An antibody Fv against a YlbF family regulator

The target is a YlbF family regulator from Bellilinea caldifistulae, possibly one domain of the full protein. The site is largely helical and mixes nonpolar side chains with acidic and basic ones.

Target sequence: MDNPILQNDTPQTNVNFLSEALQNLIDHLTHSEAFIRFRNAEQALMNDSTALDLLNQLARLQQTLKTQQRNNQPTEETLGHLRQLQLQVAEHPLIQDYEYSRETYIALIRQVNQQISQLIRLDFAALTRR

Starting Fv: VH: EVQLVQSGGDLVQPGGSLRLSCAVSGFTISKARMTWVRQAPGRGLEWVSLIRIKGQTAYADSVKGRFTISRDNSKNTLYLQMNSLRVEDTAVYYCARSVVLSIIRFTLLYWGQGTLVTVSS VL: DIQMTQSPSALSASVGDRVTITCQASQDIGDELNWYQQKPGKAPKLLIYDADSLETGVPSRFSGGGSGTDFTFTISSLQPEDIATYYCHQKFSVPHTFGQGTKVELK

This is the structural model for those sequences.
Amino acid sequence: MDNPILQNDTPQTNVNFLSEALQNLIDHLTHSEAFIRFRNAEQALMNDSTALDLLNQLARLQQTLKTQQRNNQPTEETLGHLRQLQLQVAEHPLIQDYEYSRETYIALIRQVNQQISQLIRLDFAALTRR
Amino acid sequence: EVQLVQSGGDLVQPGGSLRLSCAVSGFTISKARMTWVRQAPGRGLEWVSLIRIKGQTAYADSVKGRFTISRDNSKNTLYLQMNSLRVEDTAVYYCARSVVLSIIRFTLLYWGQGTLVTVSS
Amino acid sequence: DIQMTQSPSALSASVGDRVTITCQASQDIGDELNWYQQKPGKAPKLLIYDADSLETGVPSRFSGGGSGTDFTFTISSLQPEDIATYYCHQKFSVPHTFGQGTKVELK
Repeated sequence: MDNPILQNDTPQTNVNFLSEALQNLIDHLTHSEAFIRFRNAEQALMNDSTALDLLNQLARLQQTLKTQQRNNQPTEETLGHLRQLQLQVAEHPLIQDYEYSRETYIALIRQVNQQISQLIRLDFAALTRR
Repeated sequence: EVQLVQSGGDLVQPGGSLRLSCAVSGFTISKARMTWVRQAPGRGLEWVSLIRIKGQTAYADSVKGRFTISRDNSKNTLYLQMNSLRVEDTAVYYCARSVVLSIIRFTLLYWGQGTLVTVSS
Repeated sequence: DIQMTQSPSALSASVGDRVTITCQASQDIGDELNWYQQKPGKAPKLLIYDADSLETGVPSRFSGGGSGTDFTFTISSLQPEDIATYYCHQKFSVPHTFGQGTKVELK
């Protein structure tokens, strides 16, 4: 950037340019449709008491099963309940929305990482001179 | 009890079409994330396609544009429509259902028995 | 696509031996990796999920480890019923790719 505030003749000036560029990238990522959909899906999930109760039940049953296994106790009934709960959790609409939006966001992040890798290879000498 | 029962495998010529079926019980297909995985004779497993509860689909590049995953909720059945078949599509095809085993992550847990599709002249 | 590379592609071992199989992802997948066992003519069976979590009903001689790009699968004491092909499978990003498989045979 040819902004006088950001340019002087020290290594600190190069760090300031990189920090500004990184912030601009983060701003574009956090304003992207993929990010917004993912954060909205996460927020909807976190605000839904039914979905959270299913996830809490899942965690409790898993702990119960681990305790039964450690103590050599019968596990068949707990396992049966765990399997039914796992199916219910997978069916939940907000959990499905969370997974899909996360998948599209991960695809965007992978694309950005690929672009950064290409640009760093192309501009490596320029980045290291300043 | 969760069961996935497959049918529709056949011998077909290159360029032909075939529809595979996976009839499910113990759950409602419209509320399930379903996947097709194939295995060529003597080869490893290859992910083919999935369909999410809301109907979003994804396909392997090798089948995109030729294969269509779908479901019929009234019959509780998953389908794989395979068009423009090639010799390389010869494989045992498995349907599978994902579940959430811990945290919000989907894992293929329930599998059908597999059905053979042979594509040859 | 995320490439999953297993090593070795085949091995022979005796009953009681420790068997180790590795899986390398072409990029960081966190711990979103599963291990499947497949016997001839049968569908795959889940053994390990999320890199190191043992599926219920699976014998404790099976274990998994690793994160990021490097993962291991171990059978602490090989039994005759463990003769099978083992696959790693990433679920981090579509397409959800499998490793090429590792065939385990009795010596």

The prefixes H: and L: mark the antibody's heavy and light chains, each numbered sequentially, and unprefixed residues belong to the target. All structures and effects on binding are a prediction model's estimates, presumably reasonable but not measured. Each trial is compared with the parent sequence, the best design so far.

In trial 1, H:R52K/H:S102W is expected to reduce affinity greatly. In the parent sequence, H:Arg52 of CDR-H2 forms a salt bridge with Glu99 and lies against Tyr100, while H:Ser102 of CDR-H3 grazes Leu58 and Gln62. Lysine may lack the reach, or tryptophan may be too large, but the variant cannot be placed reliably on the target.

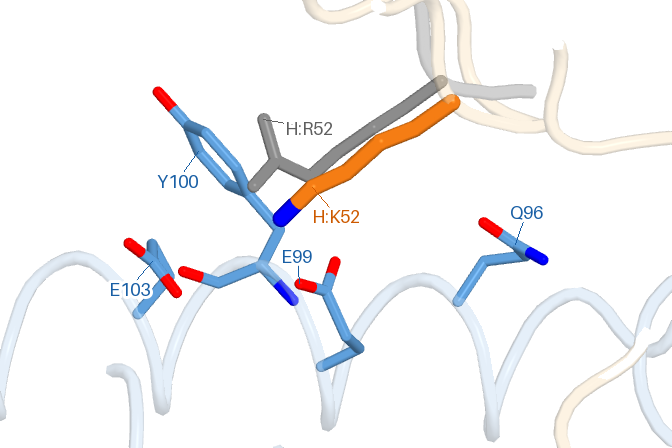
H:R52K overlaid on the parent's pose near Glu99 and Tyr100, with the old side chain gray, the new one orange and target residues blue. Only one of the repeated predictions is pictured each time, with dashes for its possible hydrogen bonds; the text goes by what most predictions agree on, which may be fewer bonds.

Trial 2, H:V100I/H:L109D, gives a far poorer predicted binder. Within CDR-H3, H:Val100 rests on Val89 and Ala90, and H:Leu109 just reaches Arg83. The new contacts are uncertain, though isoleucine could crowd a snug site and aspartate could be costly to desolvate.

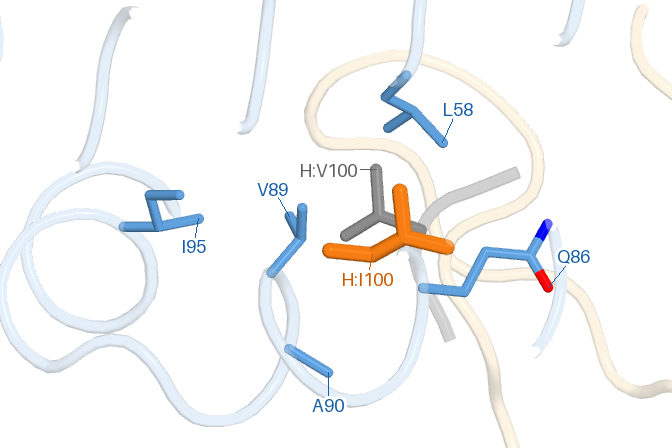
H:V100I beside Val89, Ala90 and Ile95.

For H:K31H/H:Q56W, trial 3, the predicted effect is negative. Aromatic rings replace two flexible polar side chains: H:Lys31 of CDR-H1, which meets Glu91, and H:Gln56 of CDR-H2, which meets Tyr100. No dependable complex emerges to explain the loss.

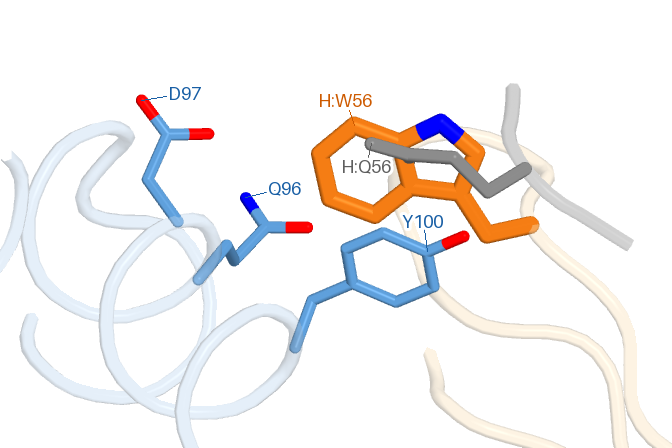
H:Q56W with Gln96, Asp97 and Tyr100.

Trial 4 introduces H:K54L/L:E55T, which is expected to hurt badly. It removes the charges behind the salt bridges from H:Lys54 of CDR-H2 to Asp97 and from L:Glu55 of CDR-L2 to Arg83. The variant's binding mode is unresolved, and neither mutation can be blamed alone.

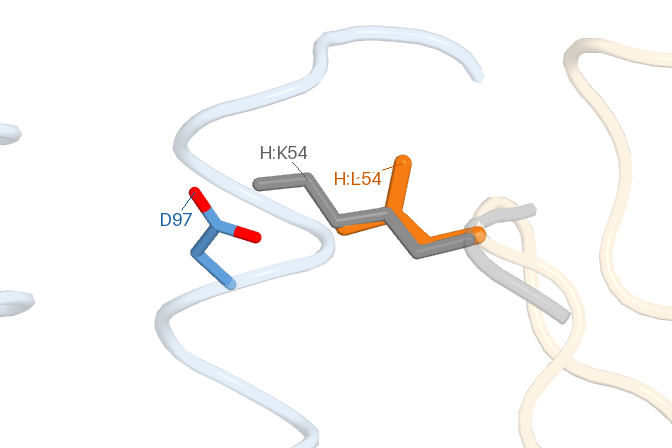
H:K54L overlaid on the parent's pose beside Asp97.

H:R52A/H:K54N, in trial 5, is expected to reduce affinity sharply. CDR-H2 gives up the positive charges that pair with Glu99 and Asp97. A poorer match to this acidic patch is plausible, although the modelled arrangement is too uncertain to confirm it.

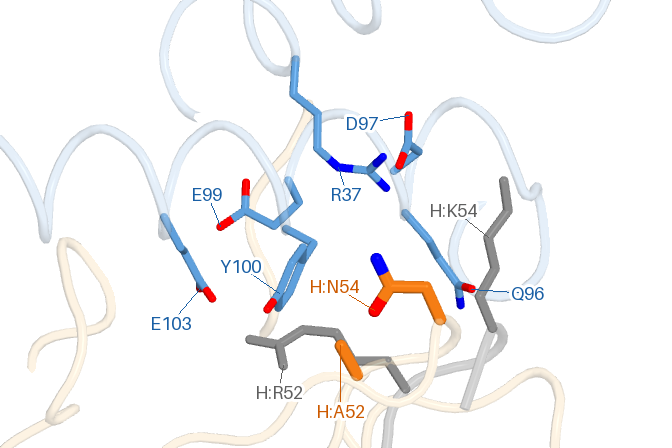
H:R52A/H:K54N near Asp97, Glu99, Tyr100 and Glu103.

The predicted effect of trial 6, H:V100N/H:Y110R, is strongly negative. In CDR-H3, an amide replaces the valine facing Val89 and Ala90, and a charged side chain replaces the tyrosine against Leu87. These nonpolar partners may suit the new residues poorly, but there is no trustworthy pose to inspect.

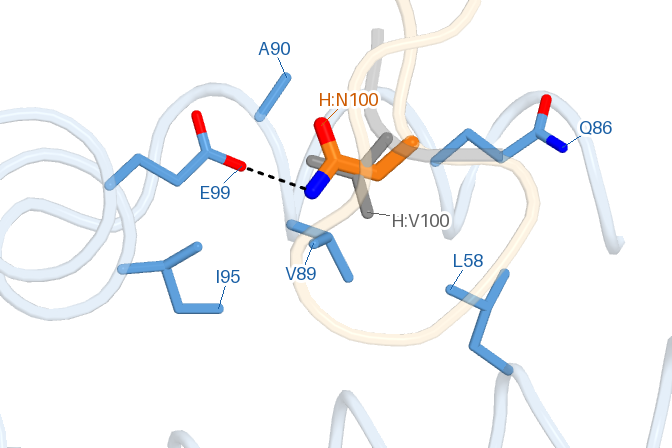
H:V100N near Val89, Ala90 and Ile95.

In trial 7, H:L108I/L:V94S is expected to enhance affinity. L:Val94 of CDR-L3 simply rests against Glu103, whereas serine hydrogen-bonds to it and adds backbone hydrogen bonds with Glu103 and Arg110. A hydroxyl probably suits that carboxylate better than a hydrocarbon does. H:108 in CDR-H3 has no steady target contact in either form, but may contribute indirectly. Elsewhere, H:Leu101 gains a backbone hydrogen bond with Gln86, while some packing on Leu65, Leu87 and Ile95 is lost. Both mutations enter the parent sequence.

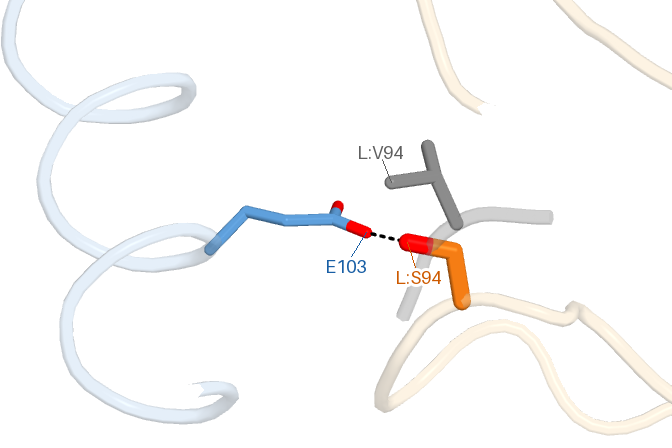
L:V94S beside Glu103.

Trial 8, H:K54G/H:L101I, leaves predicted affinity about the same. Glycine forfeits the Asp97 salt bridge and the contact with Gln96. In CDR-H3, H:Ile101 keeps the backbone hydrogen bond with Gln62 but loses the one with Gln86. New contacts, including a salt bridge from H:Arg97 to Glu91, may compensate, so H:Lys54 appears dispensable in this setting. The parent sequence stands.

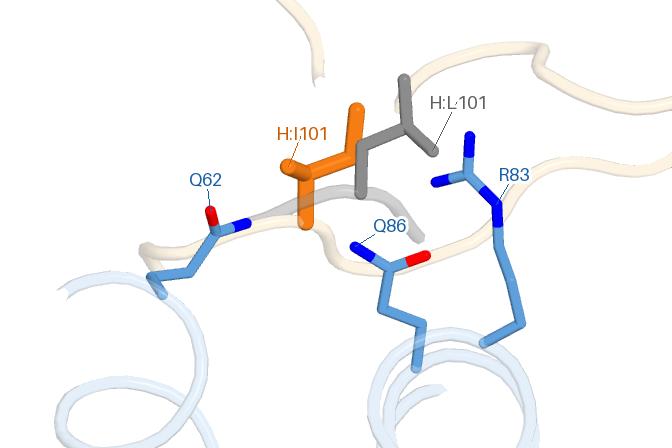
H:L101I with Gln62, Arg83 and Gln86.

L:D52T/L:S94D, trial 9, is expected neither to help nor to hurt. Threonine drops a faint contact between CDR-L2 and Lys66. L:Asp94 retains the backbone hydrogen bonds but puts a negative charge beside Glu103, where serine offers a hydrogen bond. Gains elsewhere, such as a salt bridge from H:Lys31 to Glu91, may offset the repulsion. Neither mutation is kept.

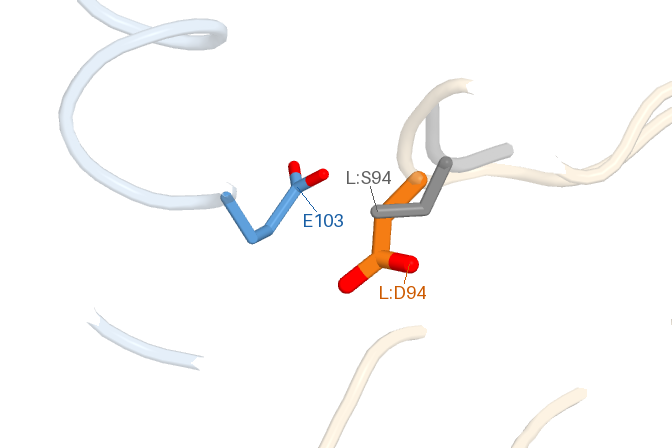
L:S94D beside Glu103.

With H:R33N/H:K54W, trial 10 yields a poorer predicted binder. Position H:33 in CDR-H1 trades its Glu99 salt bridge for a hydrogen bond to Gln96, and H:Trp54 leans on Pro93 instead of pairing with Asp97. Because trial 8 tolerates the loss of H:Lys54, suspicion falls on the missing arginine or the tryptophan's bulk.

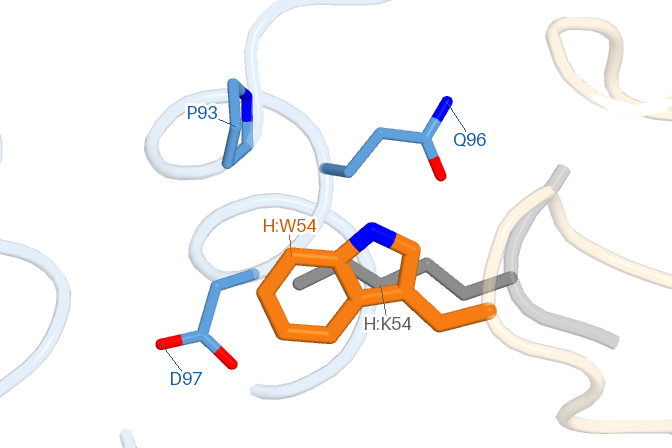
H:K54W with Pro93, Gln96 and Asp97.

In trial 11, H:S102K/L:E32Y is expected to help. Like the serine before it, H:Lys102 only brushes Leu58 and Gln62. In CDR-L1, tyrosine packing against Arg102 replaces a salt bridge to that residue. L:Phe92 also gains a backbone hydrogen bond with Arg102, and L:His96 a hydrogen bond to Glu103. An aromatic ring can be a good partner for arginine, though the two mutations' shares cannot be separated. Both are carried forward.

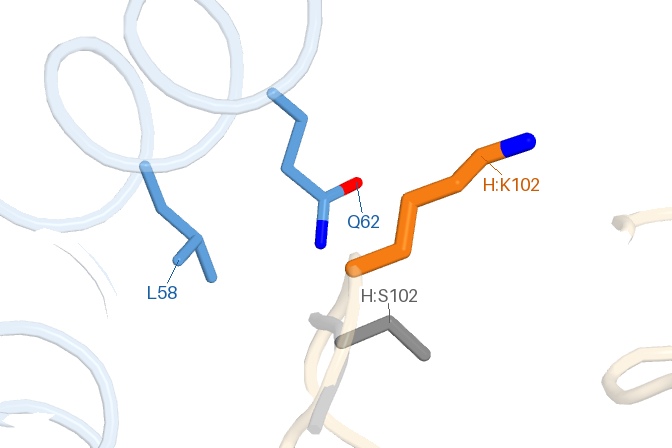
H:S102K with Leu58 and Gln62.

Trial 12, H:I53G/H:S98A, produces a far better predicted binder. H:Ile53 of CDR-H2 contacts Ala90, Glu91 and Gln96, whereas glycine scarcely reaches Gln96. In CDR-H3, H:Ala98 adds only a light touch on Ala90. These contacts do not explain the gain, but the loops may settle more favorably around them. H:Lys31 gains a backbone hydrogen bond with Gln96, and H:Arg97 bonds to the Leu87 backbone and pairs with Glu91, although L:Ser94 loses its backbone bond with Arg110. The pair joins the parent sequence.

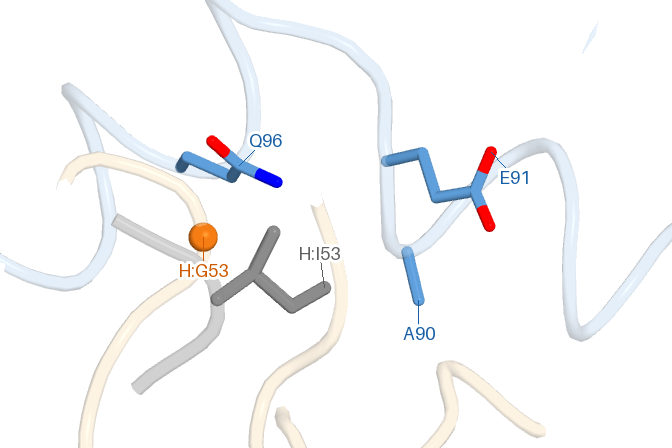
H:I53G with Ala90, Glu91 and Gln96.

H:K54R/L:S94Y, in trial 13, is expected to reduce affinity. Arginine preserves the Asp97 salt bridge and exchanges packing on Pro93 for a backbone hydrogen bond with Gln96. L:Tyr94 makes backbone bonds with Glu103 and Arg110 but lacks serine's additional hydrogen bond to Glu103, and H:Arg52 loses a salt bridge to that same glutamate. Weaker engagement of Glu103 may account for the result.

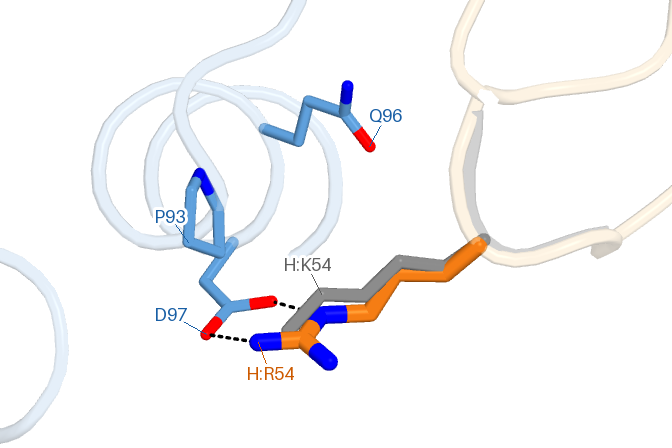
H:K54R with Pro93, Gln96 and Asp97.

For trial 14, H:R97S/L:T56A, the predicted effect is roughly neutral. Serine abandons the CDR-H3 arginine's bonds to Leu87 and Glu91, and alanine in CDR-L2 only skims Leu65 and Leu79, which threonine presses against. A new contact between H:Phe27 and Leu87 may compensate, or the lost contacts may matter little. The parent sequence is retained.

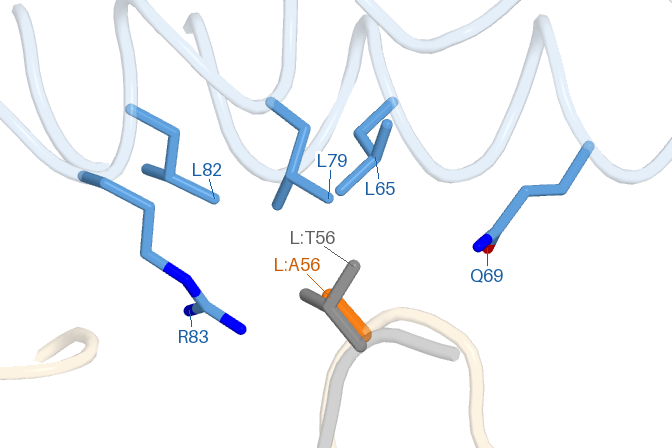
L:T56A near Leu65, Gln69, Leu79 and Arg83.

The best design overall comes from trial 12. It carries H:I53G/H:S98A/H:S102K/H:L108I/L:E32Y/L:V94S and is a far better predicted binder than the start, with a confidently modelled interface.

Final Fv: VH: EVQLVQSGGDLVQPGGSLRLSCAVSGFTISKARMTWVRQAPGRGLEWVSLIRGKGQTAYADSVKGRFTISRDNSKNTLYLQMNSLRVEDTAVYYCARAVVLKIIRFTILYWGQGTLVTVSS VL: DIQMTQSPSALSASVGDRVTITCQASQDIGDYLNWYQQKPGKAPKLLIYDADSLETGVPSRFSGGGSGTDFTFTISSLQPEDIATYYCHQKFSSPHTFGQGTKVELK

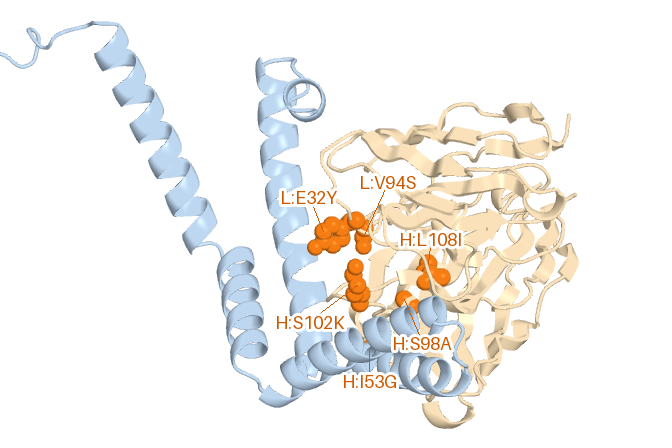
The final complex, with the target pale blue, the binder pale orange and side chains that differ from the start as orange spheres.

The predictions favor a nonpolar CDR-H3 surface flanked by polar contacts. H:Val100, H:Ile104 and H:Phe106 cover a patch that includes Leu45, Leu55, Val89, Ala90 and Ile95, although only the valine is varied here. Positive H:Arg33 and H:Arg52 face Glu99, while the salt bridges of H:Lys54 and H:Arg97 appear replaceable. On the light chain, the preferred designs have a small hydrogen-bond donor at L:94 for Glu103 and an aromatic ring at L:32 for Arg102, accompanied by H:Ile108 and H:Lys102 respectively. The largest predicted gain comes with glycine at H:53 and alanine at H:98 together. With the caution that every mutation is tested in a pair, the predictions argue against replacing H:Arg33 or H:Arg52, making H:100 larger or polar, and giving up side-chain bonds to Glu103.